# Editing a nanobody against a RelE/ParE family toxin

The target is a type II toxin-antitoxin system RelE/ParE family toxin from Ligilactobacillus agilis.

Target sequence: MKITAQADKDIRNIYEYIAYDLQSPKNASNQLERIEKCIMSLDHLPKRYRFYDREPWKTRGLRIVPIDNYCVFYFVDDDNLTVSIIRVMYSGRDIIAQLSQQNSSLR

Starting nanobody, numbered sequentially along the chain: QVQLVESGGGLVQAGGSLRLSCAASGITFSGNILAWYRQDPGKQRALVARIYSLLYKDYDDSVKGRFTISRDNAKNTVHLQMNSLKPEDTAVYYCNAEDLDTGEDYWGQGTQVTVSS

Here is the predicted structure of the unmutated complex.
């Protein structure tokens, strides 16, 4: 299992938004726990979820798994038997814009 | 009634490793923020590592790549794996827990880590 720098930033931003902007730190902790359980479950049968249906990501093999109001985006590397988590986003976001911006969470 | 108890400190040669542990009673670590701090004589406690969740952790720059914070929710413990120890890592190390329901911070009594050259 590999977590990209962008996916790490996404996870941090989700926590900080719920905990601080919404003033709900316990809810932030609970939401992260569910997202992280979903992510860790991808070590088992990682191809059970569909491809993301937009190009160029579909042809590149990007997969999507929904969890609550969030989506986890990941690749399966068959050669190394590993999963790479690329992004974790609120499902109401402009996903195309976010996937096209490699460094958007660094700001 | 909350009690945090550190263990695993001691004397080690430079380049060696130690594993600090903190066990809690009166507070559940799951769903709360846990941290390790250090204190040098005459200085304020300084953050070494903090864990928010399984994948969300922060480290002081001086320990990145050498120290790893982790927790075991089943045992209600938090750990600090300290690798590639240096003499400047010598300090008293404190376990900290922030209760997200009450906003209260809890502290252990500290454990001495001494790294000899």
């Amino acid at each position: 299992m590999k977590i990209t720098a962008q996916a790490d930033k996404d996870i941090r931003n989700i926590y900080e938004y719920i905990a601080y902007d919404l003033q709900s730190p316990k809810n932030a902790s609970n939401q992260l726990e569910r997202i992280e359980k979903c992510i860790m479950s991808l070590d088992h049968l990682p191809k059970r979820y569909r491809f993301y249906d937009r190009e160029p990501w579909k042809t590149r093999g990007l997969r999507i798994v929904p969890i609550d109001n969030y989506c986890v985006f990941y690749f399966v590397d068959d050669d190394n038997l590993t999963v790479s988590i690329i992004r974790v986003m609120y499902s109401g976001r402009d996903i195309i814009a976010q996937l096209s911006q490699q460094n958007s969470s660094l700001r | 009634q909350v009690q945090l108890v550190e263990s695993g400190g001691g004397l080690v040669q430079a380049g060696g490793s130690l594993r600090l542990s903190c066990a809690a009673s009166g507070i559940t670590f799951s769903g709360n923020i846990l941290a390790w701090y250090r204190q040098d004589p005459g200085k304020q406690r300084a953050l070494v590592a903090r864990i928010y969740s399984l994948l969300y952790k922060d480290y002081d720059d001086s320990v990145k790549g050498r120290f790893t914070i982790s927790r075991d929710n089943a045992k209600n413990t938090v750990h600090l794996q300290m690798n590639s120890l240096k003499p400047e890592d010598t300090a008293v190390y404190y376990c900290n827990a922030e209760d997200l329901d009450t906003g209260e911070d809890y502290w252990g009594q500290g454990t001495q880590v001494t790294v000899s050259s």

All structures and binding effects here, however plausible, are computed predictions rather than measurements.

## Trial 1: I33V

The sequence containing I33V is predicted to bind about as tightly as the starting nanobody, which remains the working design. In the binder's CDR1, Ile33 only grazes target Tyr15, and valine does the same. The carbon removed apparently contributes little.

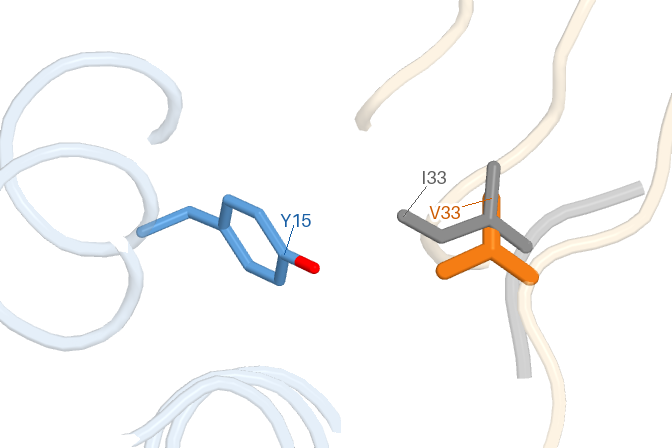
I33V beside target Tyr15, with the old side chain gray, the new one orange and target residues blue. These views use one predicted model apiece and draw its polar contacts as dashes; the discussion ignores those that don't recur across predictions.

## Trial 2: G31Q

For G31Q, predicted binding is down, and the edit is dropped. Binder Gly31, in CDR1, hydrogen-bonds through its backbone to target Lys26 and Ser29. With glutamine there, the complex cannot be modelled reliably. A side chain may obstruct this close backbone approach.

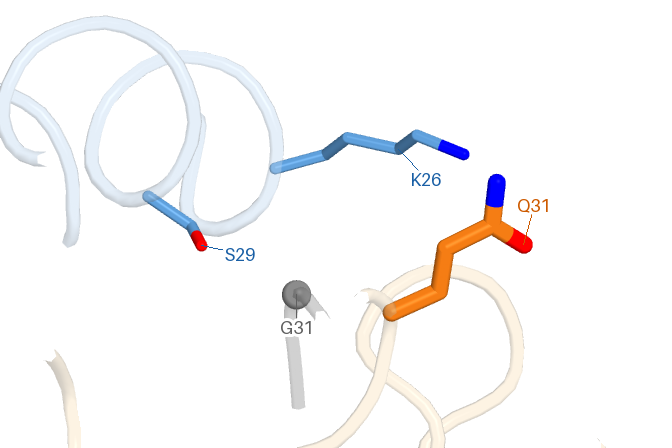
G31Q with target Lys26 and Ser29.

## Trial 3: G31S and I33L

With G31S and I33L in place, predicted binding is weaker than for the working design, so neither stays. The placement is too uncertain to tell what becomes of binder Gly31's hydrogen bonds or Ile33's light contact with target Tyr15. Both substitutions are modest, and either could be responsible.

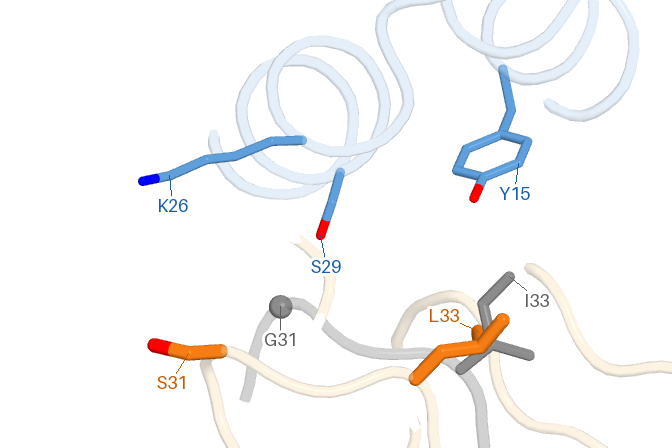
G31S and I33L with target Tyr15, Lys26 and Ser29.

## Trial 4: D101Q

Given D101Q, expected binding is essentially unaltered, and the working design stands. In the binder's CDR3, Asp101 rests against target Lys26 and forms a salt bridge with it, whereas neutral glutamine only brushes the lysine. The charge pair seems dispensable, as those exposed to water often are.

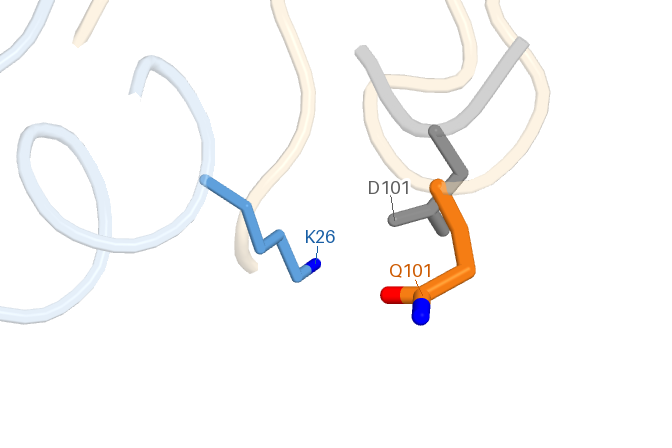
D101Q with target Lys26.

## Trial 5: G31T, I33K and Y56D

According to the model, combining G31T, I33K and Y56D greatly decreases binding, and all are discarded. No dependable structure emerges. Binder Tyr56, in CDR2, ordinarily lies against target Arg12, Tyr15 and Leu32 and hydrogen-bonds to Glu16. Aspartate would remove that broad ring and put negative charge near the glutamate, though the CDR1 edits could also explain the loss.

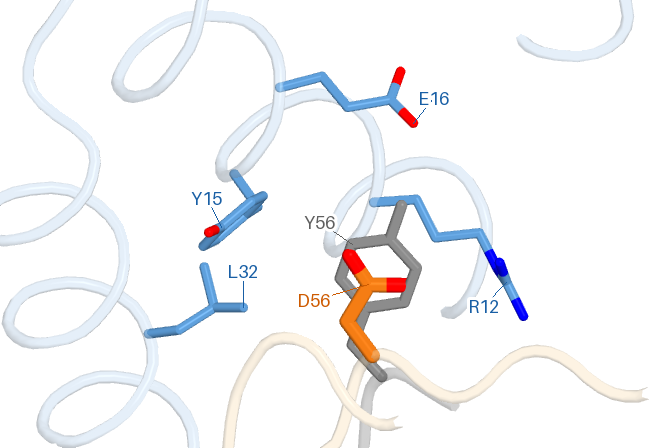
Y56D laid onto the earlier design's pose, with target Arg12, Tyr15, Glu16 and Leu32.

## Trial 6: Y52R and L54P

The sequence containing Y52R and L54P is predicted to bind far more loosely and is set aside. Both edits fall in the binder's CDR2, where Tyr52 leans on target Tyr15, while Leu54 touches target Met40 and makes a backbone hydrogen bond to Glu36. The variant's placement is uncertain. Proline lacks a backbone NH to donate, but this trial cannot separate the edits.

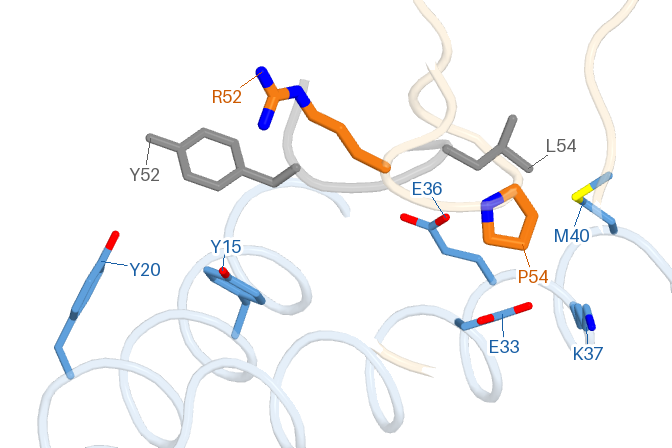
L54P and Y52R with target residues including Tyr15, Tyr20, Glu36 and Met40.

## Trial 7: N32T and Y52R

For N32T with Y52R, predicted binding is up, and this becomes the working design. Binder Arg52 keeps the contact with target Tyr15, and its long, polar side chain adds a hydrogen bond to target Tyr20. Binder Asn32 skimmed target Lys26 and Ser29, while Thr32 makes no lasting contact.

The binder also loses Gly31's bond to target Lys26 and Leu100's packing against target Pro25. Arginine's new bond is a plausible source of the gain, but neither edit is tested alone.

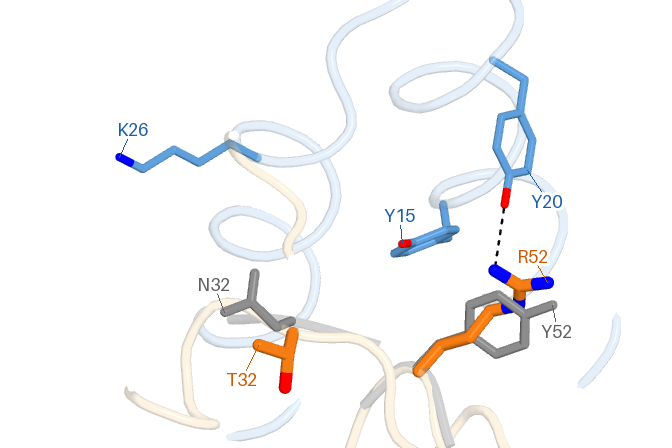
Y52R and N32T with target Tyr15, Tyr20 and Lys26.

## Trial 8: G31H and L100E

With G31H and L100E in place, modelled binding is weaker than for the working design, which is retained. Binder Gly31 has no stable contact at this stage, whereas histidine meets target Lys26 and hydrogen-bonds to Asn30. Binder Leu100 lightly touches target Tyr15, Pro25 and Ser29; glutamate hydrogen-bonds to Tyr15 and Ser29 and sits against Pro25.

These added contacts do not explain the decline. Stripping water from the new polar groups may cost more than their bonds repay.

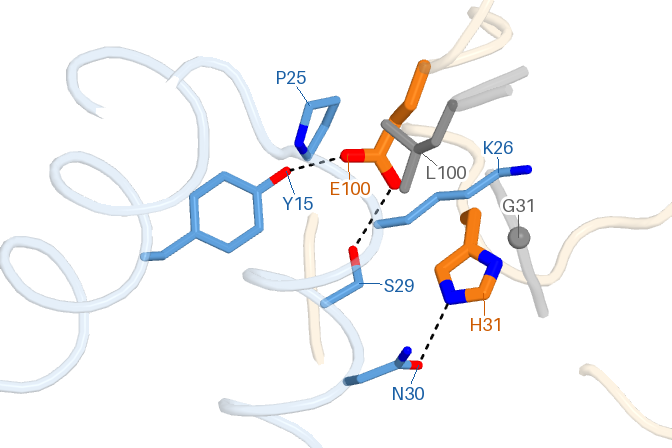
L100E and G31H with target Tyr15, Pro25, Lys26, Ser29 and Asn30.

## Trial 9: G31H and D105N

Given G31H and D105N, expected binding is greatly diminished, and neither is kept. Neither binder Gly31 nor Asp105, in CDR3, holds the target steadily beforehand, and the variant has no trustworthy placement, so contacts offer no explanation. An effect on loop shape is possible.

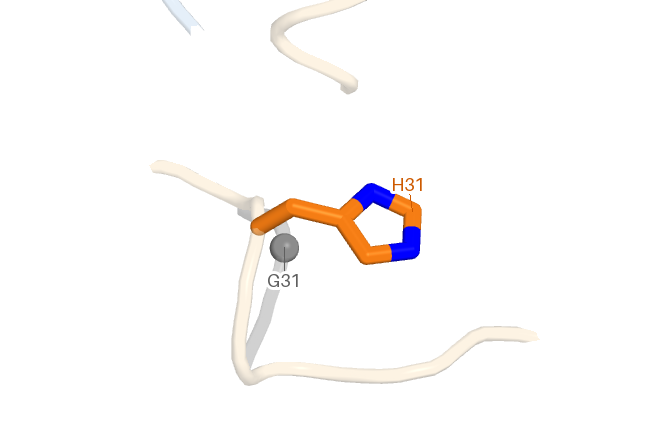
G31H laid onto the earlier design's pose, with no target residue close enough to draw.

## Trial 10: S53G, L54E and L55I

According to the model, S53G, L54E and L55I together sharply decrease binding, so the working design stands. Binder Ser53, Leu54 and Leu55 all hydrogen-bond to target Glu36, the leucines through their backbones. Ser53 also contacts target Leu32, Leu54 meets Met40, and Leu55 nestles against Ile11 and Ile39.

The variant cannot be placed reliably. It removes a hydroxyl, brings negative charge near target Glu36 and reshapes a hydrophobic side chain, any of which could hurt.

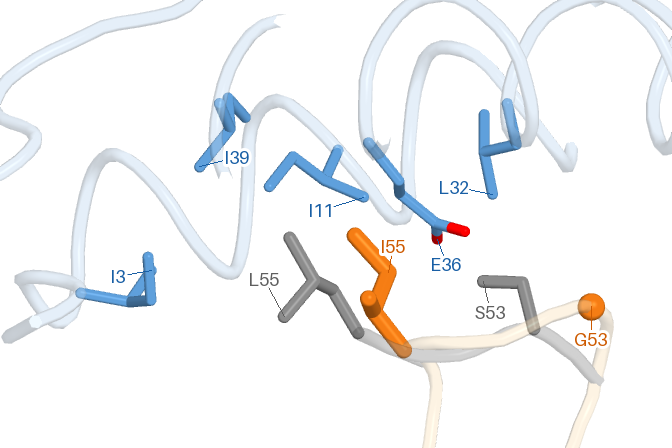
L55I and S53G laid onto the earlier design's pose, with target Ile3, Ile11, Leu32, Glu36 and Ile39.

## Trial 11: L54P

The sequence containing L54P alone is predicted to bind far more loosely, with no reliable structure, and is discarded. Proline at binder position 54 cannot donate leucine's backbone hydrogen bond to target Glu36, has less reach toward Met40, and constrains the loop. These effects probably account for the loss, and could suffice to explain trial 6.

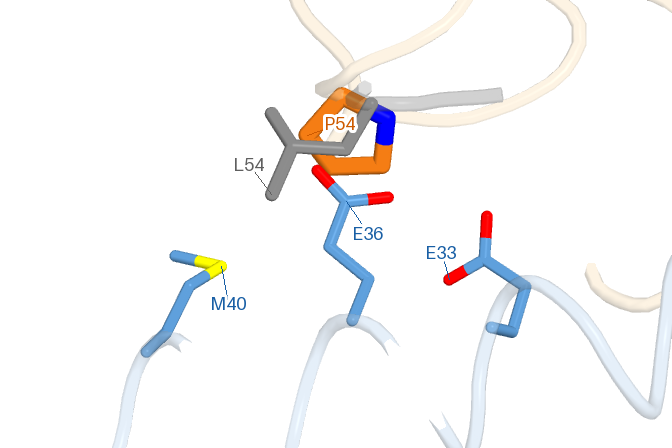
L54P with target Glu33, Glu36 and Met40.

## Trial 12: T32I, L54I and G103D

For T32I, L54I and G103D together, predicted binding is up, and all enter the working design. Binder Ile32 grazes target Ser29, where threonine had no steady partner. Ile54 keeps the backbone bond to target Glu36 but gives up Met40. Binder position 103, in CDR3, stays clear of the target.

Elsewhere, binder Gly31 regains its backbone bond to target Ser29 and Leu100 settles against target Tyr20 and Pro25, while Tyr56 loses target Leu32. The gain may come from repositioned loops, but no single edit can be credited.

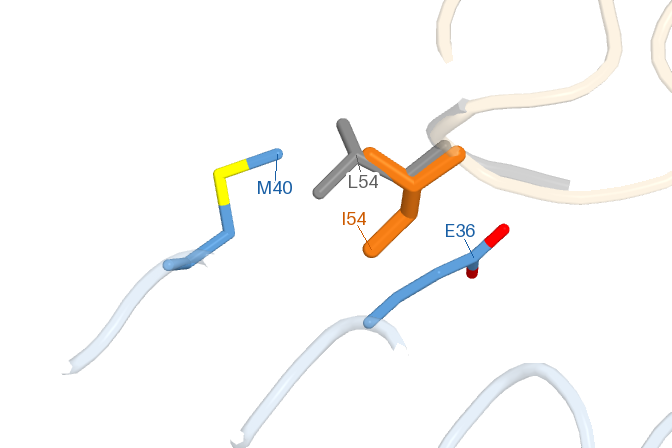
L54I with target Glu36 and Met40.

## Trial 13: S30T and R52G

With S30T and R52G in place, predicted binding is far weaker than for the working design, so both are dropped. Binder Ser30 only skims target Lys26, Ser29 and Asn30, whereas Arg52 lies against target Tyr15 and hydrogen-bonds to Tyr20. Losing the whole arginine side chain seems the likelier cause, although the paired edits and an uncertain structure leave this unproven.

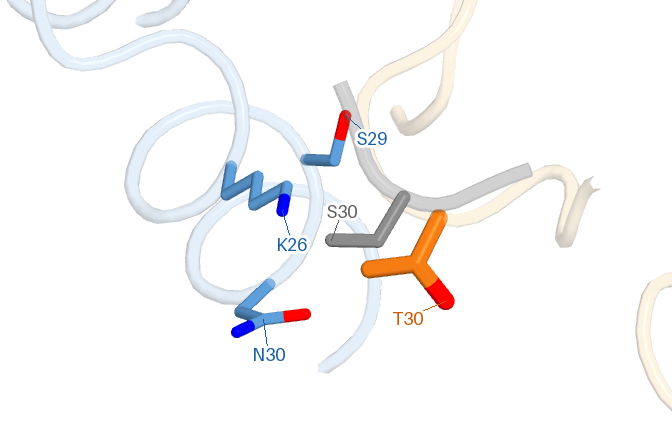
S30T laid onto the earlier design's pose, with target Lys26, Ser29 and Asn30.

## Trial 14: G31H

Given G31H alone, expected binding is greatly diminished, and glycine stays. Binder His31 trades the backbone bond to target Ser29 for contact with Lys26 and a hydrogen bond to Asn30.

The effects spread. Binder Tyr56 gains packing with target Leu32 but loses it with Glu16, Leu100 leaves target Tyr20, and Asp101 exchanges contact with target Pro25 for a salt bridge to Lys26. Making room for histidine seems to shift the binder into a poorer fit despite the new bonds.

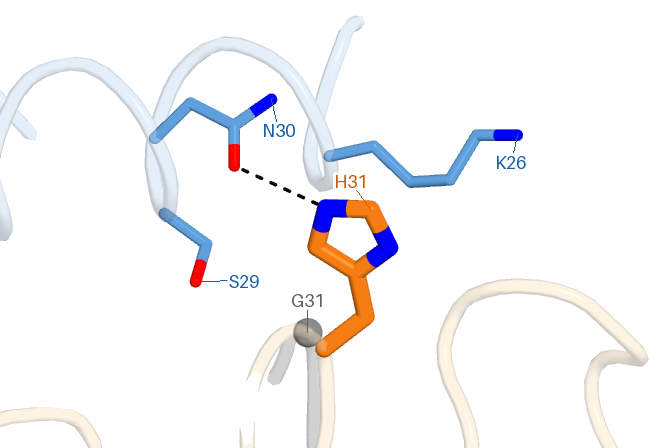
G31H with target Lys26, Ser29 and Asn30, the old binder laid onto the new pose.

## Trial 15: I33L

According to the model, I33L decreases binding, and it is not adopted. Either side chain at binder position 33 makes only slight contact with target Tyr15 and Tyr20, so contacts do not explain the difference. Isoleucine and the valine tolerated earlier both branch at the beta carbon, which may help support the loop.

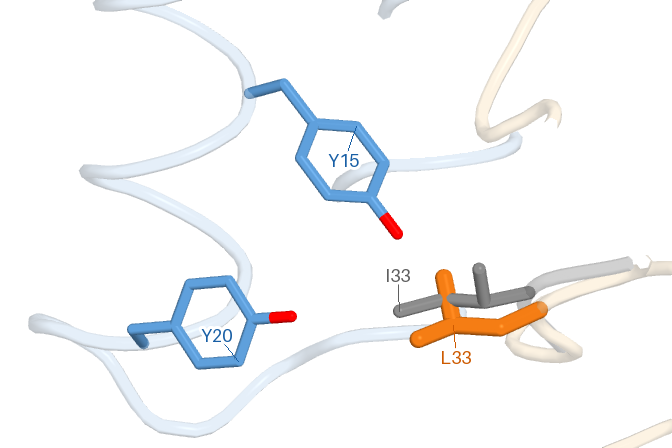
I33L with target Tyr15 and Tyr20.

## Trial 16: G31W and S53H

The sequence containing G31W and S53H is predicted to bind far more loosely and is set aside. Rings replace small residues at close contacts: binder Gly31 bonds to target Ser29, and Ser53 touches target Leu32 and bonds to Glu36. Crowding at either site is plausible, but the structure is too uncertain to confirm it.

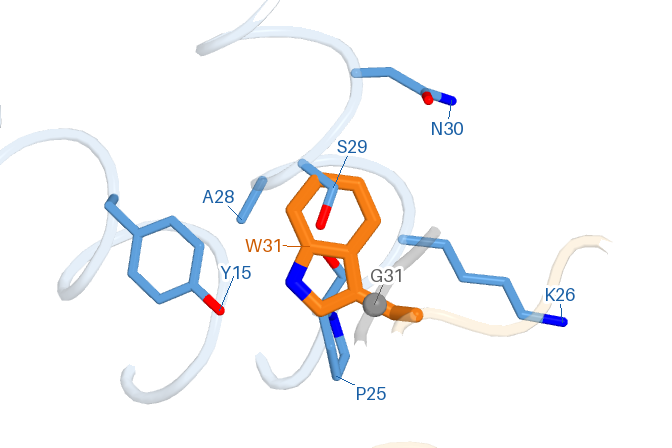
G31W laid onto the earlier design's pose, with target residues including Lys26, Ser29 and Asn30.

## Trial 17: I54L

For I54L, predicted binding is up, and the edit is kept. Binder Leu54 retains the backbone bond to target Glu36 and adds packing against Glu36 and Met40. Leucine branches farther from the backbone than isoleucine, which probably suits this surface. The gain in trial 12 therefore likely came from T32I, G103D or both.

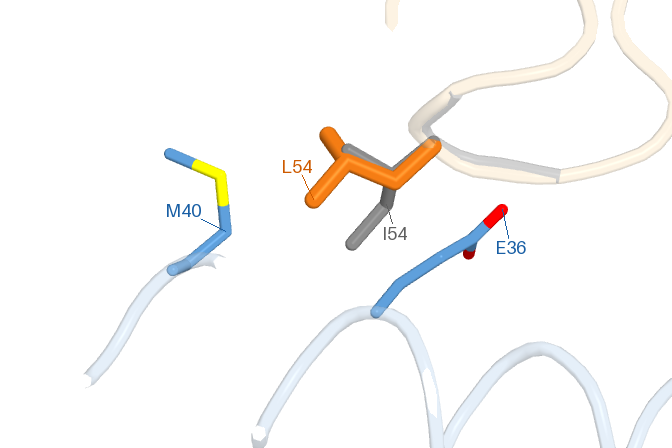
I54L with target Glu36 and Met40.

## The final design

The best design comes from trial 17 and differs from the start by N32I, Y52R and G103D. It is predicted to bind far better, with a confidently modelled interface.

Final sequence: QVQLVESGGGLVQAGGSLRLSCAASGITFSGIILAWYRQDPGKQRALVARIRSLLYKDYDDSVKGRFTISRDNAKNTVHLQMNSLKPEDTAVYYCNAEDLDTDEDYWGQGTQVTVSS

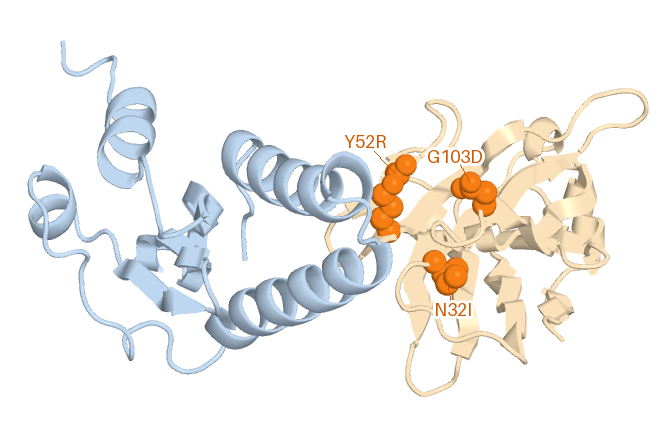
The whole final complex, with the target pale blue, the binder pale orange and side chains that differ from the start as orange spheres.

## What this target wants from a binder

The predictions favor a binder whose CDR2 carries the interface along the target's helical surface. Ser53 and the backbones of Leu54 and Leu55 hydrogen-bond to target Glu36, while the leucines cover target Met40, Ile11 and Ile39. Binder Tyr56 spreads its ring across target Arg12, Tyr15 and Glu16, and the Lys57 backbone and negatively charged Asp58 hold target Arg12. Arginine suits binder position 52 beside target Tyr15, although its bond to Tyr20 is absent from the final model.

In the binder's other loops, the predictions favor glycine at 31 near target Ser29, a beta-branched hydrophobic residue at 33, and leucine at 100 against target Tyr20 and Pro25. Ile32 and Asp103 accompany a gain without separate proof of their value, and a salt bridge from position 101 appears optional.

The clearest things to avoid are proline at binder position 54 and a side chain at 31, where every variant tried, alone or combined, has weaker predicted binding. Removing the large side chain at 52 or 56 also looks risky. Extra hydrogen bonds do not ensure a better prediction; preserving close backbone contacts and a snug hydrophobic fit appears to matter more.